A surface that mixes methionine side chains, charged groups and exposed backbone poses a chemical problem: a binder has to cover the nonpolar atoms without leaving the polar ones stripped of water and short of partners. Such a surface, formed by helices, strands and loops of the bacterial ethyl tert-butyl ether degradation protein EthD, was the target for a ranked series of variants of a 79-residue minibinder. All structures and effects on binding were predicted by computation, and none was measured.

Target sequence: MVKLVAIYRKPENTDTFDEHYFNVHTPLAEKMPGLRKLEVNKVYGAPMGESNLHLLAEMYFDNKEDLNAAMTSPEGKAAARDLMGFAGKIVSMHFAEVL

Starting binder sequence: SPQQERQRELFKELSKLSTAVDEGIARVKKKGESKESVKKEVAKLVAEYMEKYKNNKEAQDLVEAAQKRFLKELAKIKQ

The predicted pose of the binder on its target:
Amino acid sequence: MVKLVAIYRKPENTDTFDEHYFNVHTPLAEKMPGLRKLEVNKVYGAPMGESNLHLLAEMYFDNKEDLNAAMTSPEGKAAARDLMGFAGKIVSMHFAEVL
Amino acid sequence: SPQQERQRELFKELSKLSTAVDEGIARVKKKGESKESVKKEVAKLVAEYMEKYKNNKEAQDLVEAAQKRFLKELAKIKQ
């Protein structure tokens, strides 16, 4: 099992970000072929000082081939275009393996 | 950050490749262009990205996935 992980730094306006994320972005992301689970985590703090993160999105796939196929699908293209439009300056994307 | 800029550039390149794939399939399917002509067009873009990302296996795997989808969809078209 593998994950595509999106890590969002704090946006300038959290209400505007959350509204777009949940109303526009997640419906696009949920259309990706082979997506098993979308897990969205709101960052509420850190043990040592203030966190600069707002939100962690974890998208689960059975394997690397399925993840790569999803990212390069028309649905993945649409999700990535939307992501770059509203969050391109604050998001980082990572591939992870579930051990 | 420099890493985020490289990531944004990769997404733009993947979007460009995906668009070329979708438009190429449509030209074969709807306008009767040859599969071989469109294959050469996509292969050229794939080669450019493979060279650009020659030190990035994850990017190479994504470019390969896009080409695999293209070839699979193209094979479904009867000419």

The binder faced EthD with its first and third helices. Each variant was built on the best design so far, termed the baseline, and compared with it.

The first variant had valine in place of Gln7, isoleucine in place of Phe11, aspartate in place of Thr19 and tyrosine in place of Lys68. On the target, Ser92 and Met93 had touched Gln7, which also hydrogen-bonded to the Met93 backbone. Phe11 had rested against EthD's Met71, Met84 and Met93, Thr19 had hydrogen-bonded to its Lys77, and Lys68 had paired with its Glu65. Predicted affinity decreased, and the starting design remained the baseline. The variant could not be placed reliably, and no single mutation could be blamed.

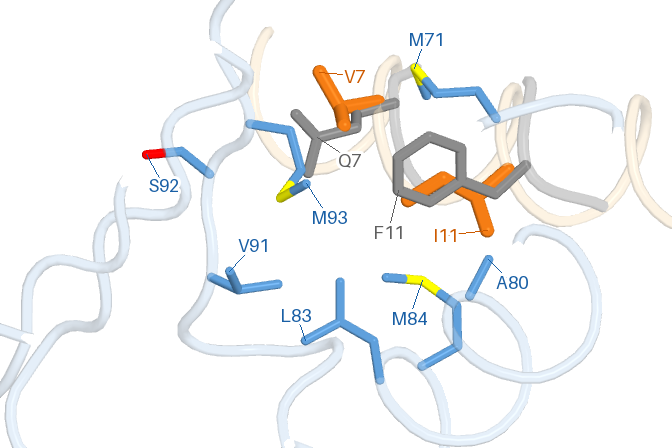
Valine in place of Gln7 and isoleucine in place of Phe11 are overlaid on the earlier pose near target Met71, Met84, Ser92 and Met93, with old side chains gray, new ones orange and target residues blue. Dashes in these pictures mark polar contacts in a single prediction; the text follows the consensus of the predictions, so the two can differ.

Aspartate in place of Thr19, the first-helix partner of target Lys77, was then examined alone. Predicted affinity increased greatly, and this variant became the baseline. Asp19 formed salt bridges with target Lys77 and Arg81, suggesting that a carboxylate complemented this basic patch better than a hydroxyl did in this background. The preceding loss therefore probably involved the accompanying mutations.

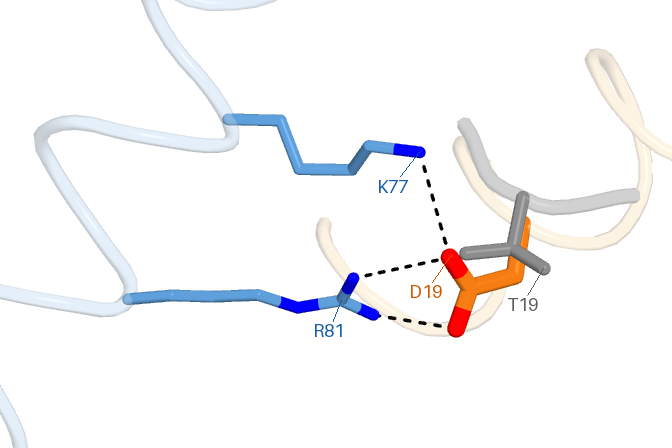
Aspartate in place of Thr19 is shown with target Lys77 and Arg81.

With tryptophan in place of Asp19, which had bridged those basic residues, the next variant ranked far lower and was set aside. Its binding geometry was uncertain, but a bulky, neutral indole could not have preserved the salt bridges and may have crowded the patch.

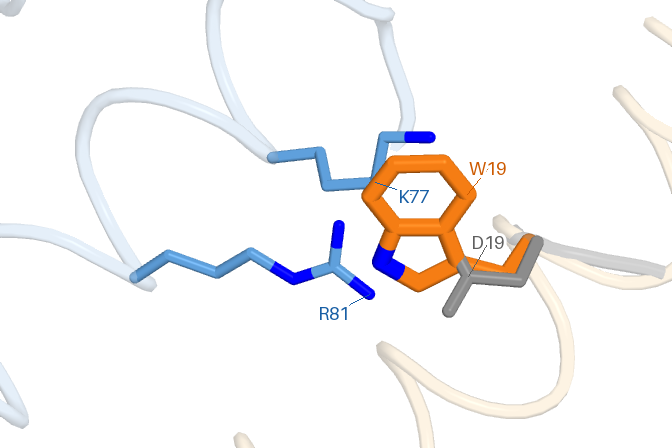
Tryptophan in place of Asp19 is overlaid on the earlier pose beside target Lys77 and Arg81.

Another variant combined leucine in place of both Phe11 and Asp22, proline in place of Leu62 and serine in place of Arg69. On the first helix, Phe11 had covered the target methionines and Asp22 had paired with target Lys77. On the third, Leu62 had touched EthD's Asn68, Met71 and Thr72, while Arg69 had hydrogen-bonded to its Thr72 backbone and lain against its Pro74. The predicted effect was strongly negative, so the baseline stood. No dependable arrangement emerged. Proline may have disrupted the helix, although its effect was not separated from the others.

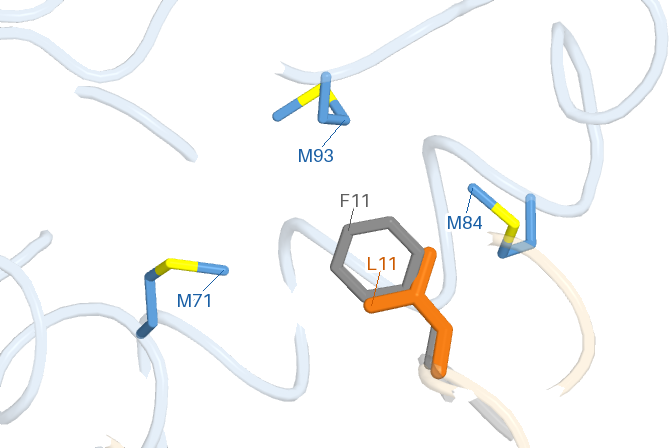
Leucine in place of Phe11 is superimposed on the earlier pose with target Met71, Met84 and Met93.

Serine in place of Leu62 altered only the side chain lying against target Asn68, Met71 and Thr72. Predicted affinity decreased sharply, and leucine was retained. The complex could not be modelled with confidence; serine was presumably too small and polar to replace the nonpolar packing.

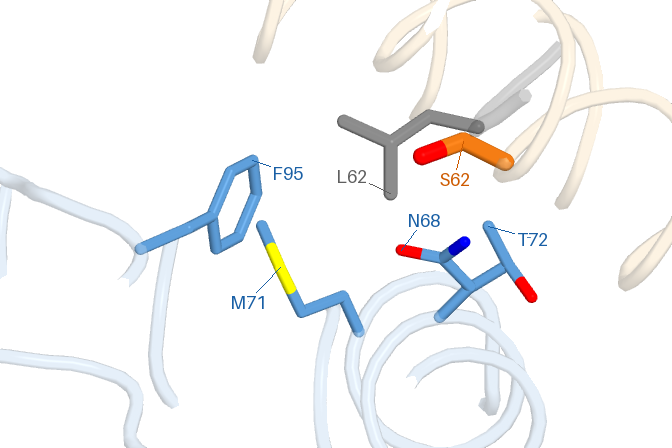
Serine in place of Leu62 appears with target Asn68, Met71, Thr72 and Phe95.

Methionine was next put in place of the binder's Lys68, which had paired with target Glu65 in the starting design but had no persistent partner in this baseline. The variant ranked much lower and was not kept. Methionine also made no lasting contact, so the interface offered no explanation.

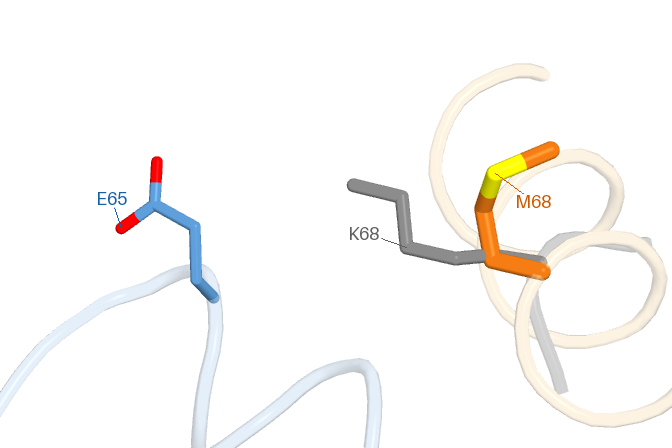
Methionine in place of binder Lys68 is shown near target Glu65.

Phenylalanine in place of Arg69 changed the third-helix residue that reached the target's Thr72 backbone and Pro74. A large decrease in predicted affinity followed, leaving the baseline unchanged. The ring still touched Pro74 but could not donate the hydrogen bond. Binder Phe11 also lost contact with target Met84, and binder Ser15 with target Arg81, suggesting that the arginine helped to position the whole binder.

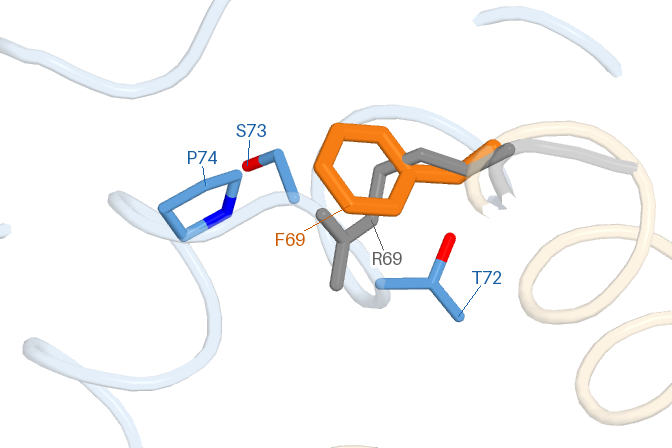
Phenylalanine in place of Arg69 is drawn with target Thr72, Ser73 and Pro74.

On the first helix, aspartate was introduced in place of Ser15, a hydrogen-bond partner of target Arg81. The predicted effect was positive, and the mutation was carried forward. Asp15 lay against Arg81 and formed a salt bridge with it, probably adding electrostatic attraction where the contact had been merely polar.

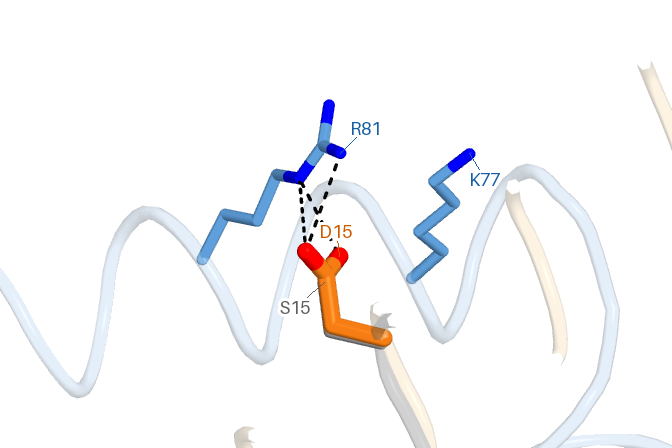
Aspartate in place of Ser15 is shown beside target Lys77 and Arg81.

Aspartate in place of Glu13 shortened a first-helix side chain that had no stable contact with EthD. This variant ranked higher and became the baseline. Asp13 did not engage the target either, and a salt bridge between binder Asp61 and target Lys64 disappeared, so the contacts did not account for the gain.

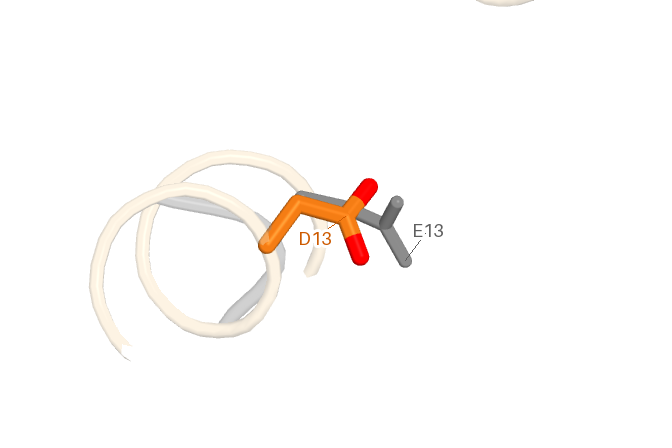
Aspartate in place of Glu13 is shown with no target residue near enough to draw.

The same shortening on the third helix put aspartate in place of Glu58, which had leaned on target Phe95. Predicted affinity was essentially unchanged, and glutamate stayed. Asp58 kept the Phe95 contact and added a salt bridge to target Lys64, whose benefit may have been offset by the cost of shedding water.

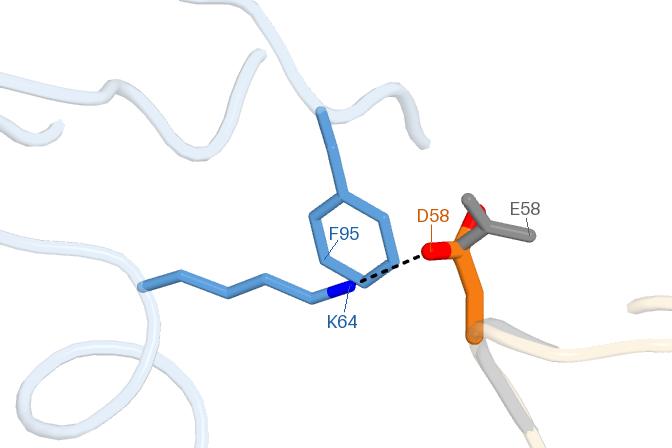
Aspartate in place of Glu58 appears with target Lys64 and Phe95.

Glutamate in place of Gln4 changed a residue early in the first helix that had hydrogen-bonded to the backbone of target Val91. The variant ranked about level with the baseline and was not adopted. Glu4 formed a salt bridge with target Arg9 instead, apparently trading one polar interaction for another of similar worth.

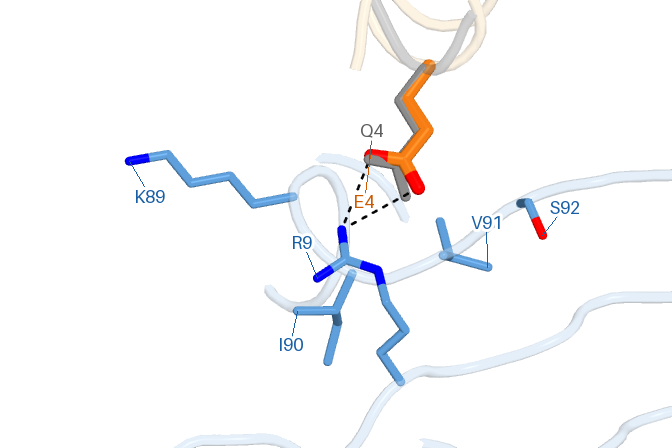
Glutamate in place of Gln4 is drawn with target Arg9, Lys89 and Val91.

Glutamate in place of Gln4 was then combined with threonine in place of both Ser18 and Asp19, and leucine in place of Phe70. Gln4 had bonded to EthD's Val91 backbone, Ser18 had touched its Lys77, and Asp19 had bridged its Lys77 and Arg81, whereas Phe70 had lacked a consistent target contact. Predicted affinity increased, and all four mutations entered the baseline. Glu4 paired with target Arg9, Thr18 met target Thr72, and Thr19 hydrogen-bonded to target Arg81. Binder Asp15 gained contact with target Lys77, as did binder Arg69 with target Ser73. With Asp15 now serving the basic patch, a charge at position 19 may have mattered less. The gain could not be assigned to one mutation, and Glu4 alone had been neutral.

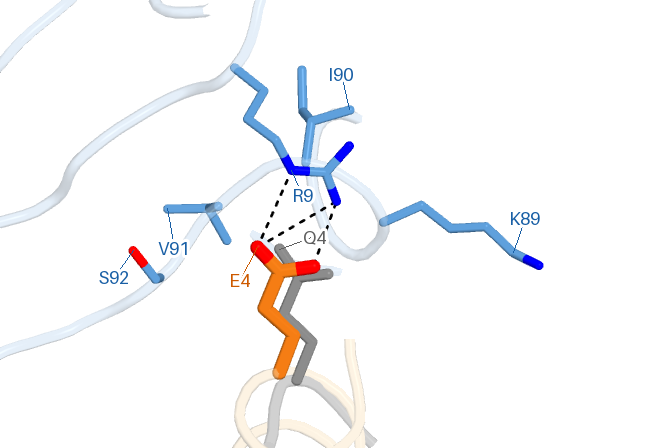
Glutamate in place of Gln4, within the combined variant, is shown with target Arg9, Lys89 and Val91.

Serine in place of Leu62 recurred on this baseline, where the leucine touched target Asn68 and Met71. The predicted effect was negative, and the mutation was dropped. Ser62 hydrogen-bonded to Asn68, but neither it nor binder Phe11 now reached Met71. The new bond apparently did not compensate for uncovering the methionine.

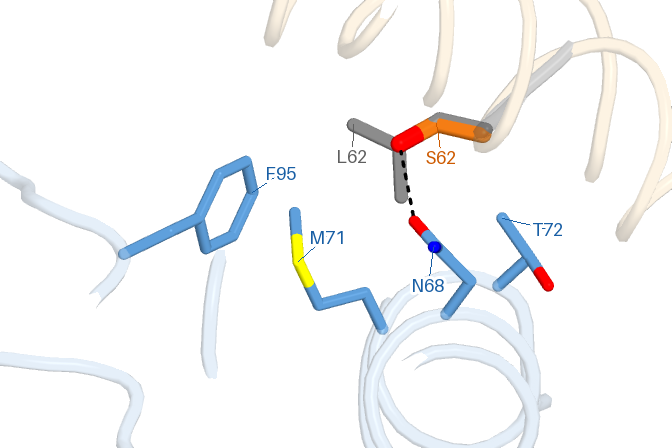
Serine in place of Leu62 is shown among target Asn68, Met71, Thr72 and Phe95.

A further variant carried methionine in place of Phe11, aspartate in place of Thr19, serine in place of Ala65 and isoleucine in place of Ala66. The old residues had contacted the target's methionine cluster, Arg81, Asn68 and Thr72, respectively. It ranked far lower, and the baseline held. Met11 touched target Ala80 rather than the methionines, and Asp19 bridged target Lys77 and Arg81. Ser65 and Ile66 kept the alanines' partners, with serine adding a hydrogen bond to target Thr72. Binder Thr18 shifted from Thr72 to Lys77, and binder Asp15 lost its packing against the basic patch. Leaving the methionines was a plausible cause, though not an isolated one.

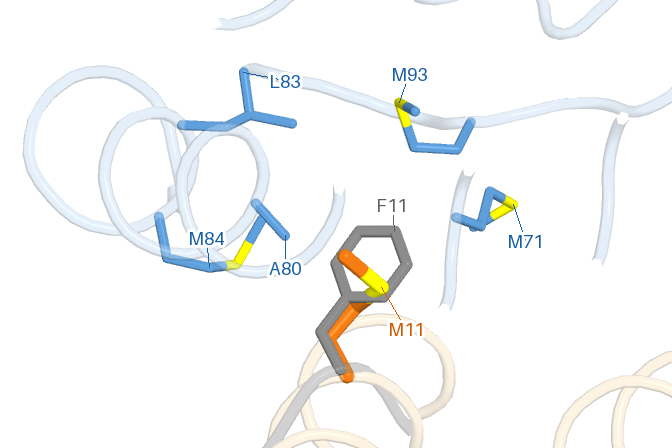
Methionine in place of Phe11 appears with target Met71, Ala80, Met84 and Met93.

Asparagine in place of Phe11 exchanged the ring lying on target Met71, Met84 and Met93 for a small amide. Predicted affinity decreased steeply, so phenylalanine remained. No reliable pose was obtained. Methionine's polarizable thioether generally packs well against aromatic rings, and an amide was probably a poor substitute.

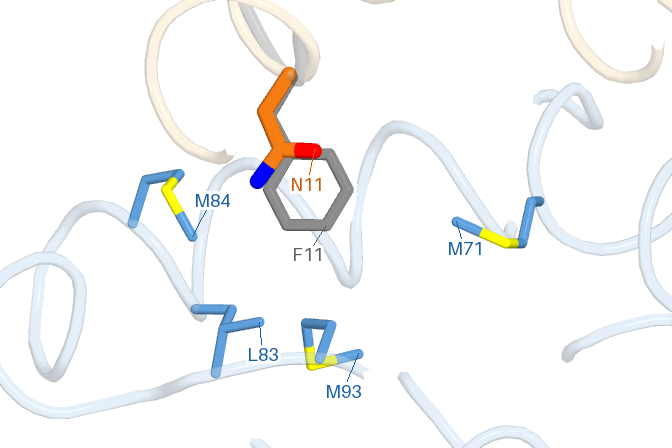
Asparagine in place of Phe11 is overlaid on the earlier pose with target Met71, Leu83, Met84 and Met93.

Taken alone, serine in place of Ala65 added a hydroxyl to a third-helix residue touching target Asn68. The predicted effect was negligible, and alanine was kept. Ser65 preserved that contact and hydrogen-bonded to target Thr72 and the backbone of target Asn68 and Ala69. These bonds may only have replaced ones made with water.

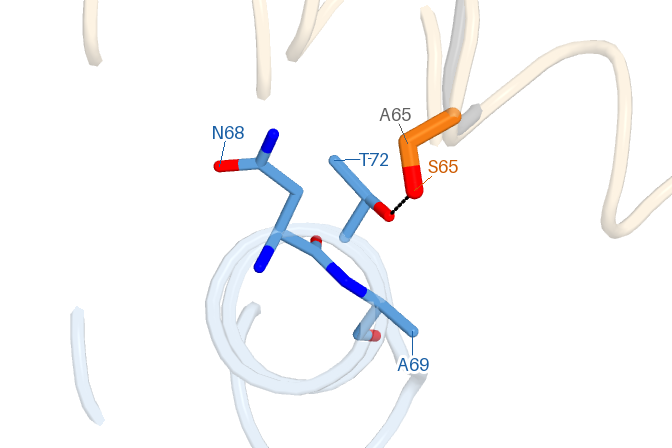
Serine in place of Ala65 is drawn with target Asn68, Ala69 and Thr72.

Tryptophan in place of Asp22 replaced a first-helix salt-bridge partner of target Lys77. The variant ranked much lower and was discarded. Trp22 lay against target Ser73 and Pro74 and hydrogen-bonded to the Thr72 backbone, while binder Arg69 lost its hold on Thr72 and Ser73. Binder Asp15 exchanged packing against Lys77 for a salt bridge. The indole thus seemed to displace the arginine as well as remove a useful charge.

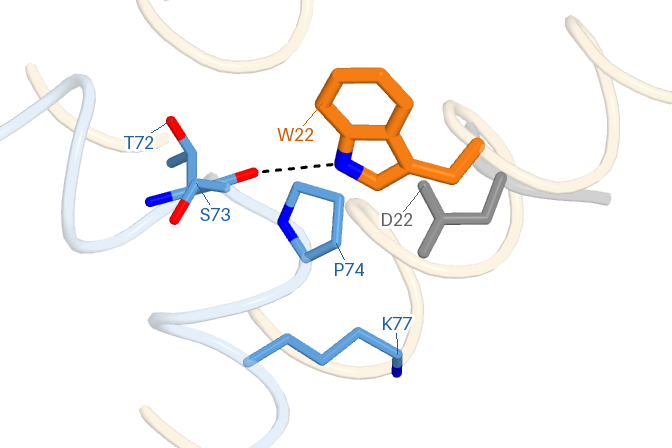
Tryptophan in place of Asp22 is shown with target Thr72, Ser73, Pro74 and Lys77.

The best design overall had glutamate in place of Gln4, aspartate in place of both Glu13 and Ser15, threonine in place of Ser18 and leucine in place of Phe70, with position 19 returned to threonine. It ranked far higher than the start, and its interface was predicted with confidence.

Final binder sequence: SPQEERQRELFKDLDKLTTAVDEGIARVKKKGESKESVKKEVAKLVAEYMEKYKNNKEAQDLVEAAQKRLLKELAKIKQ

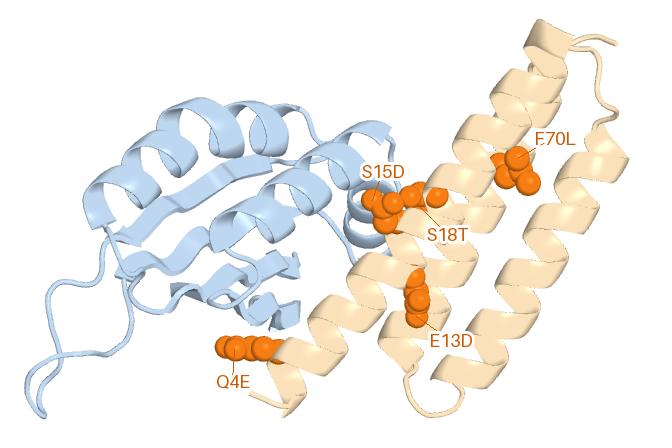
The whole final complex is shown with the target pale blue, the binder pale orange and side chains that differ from the start as orange spheres.

Overall, the predictions favored a nonpolar center, with the binder's aromatic Phe11 over target Met71, Met84 and Met93 and its aliphatic Leu62 beside Met71. They also favored carboxylates facing target Lys77 and Arg81, supplied by Asp15 and Asp22, with aspartate or threonine at position 19 depending on the surrounding sequence. The binder's Gln7, Arg8 and Arg69 hydrogen-bonded to the target backbone at Met93, Gly88 and Thr72, respectively, although only Arg69 was tested alone. Extra or exchanged polar contacts at binder positions 4, 58 and 65 offered little by themselves, while the preferences for Asp13 and Lys68 went unexplained. The predictions argued against small polar residues at binder positions 11 and 62, and against bulky aromatic rings at 19, 22 and 69.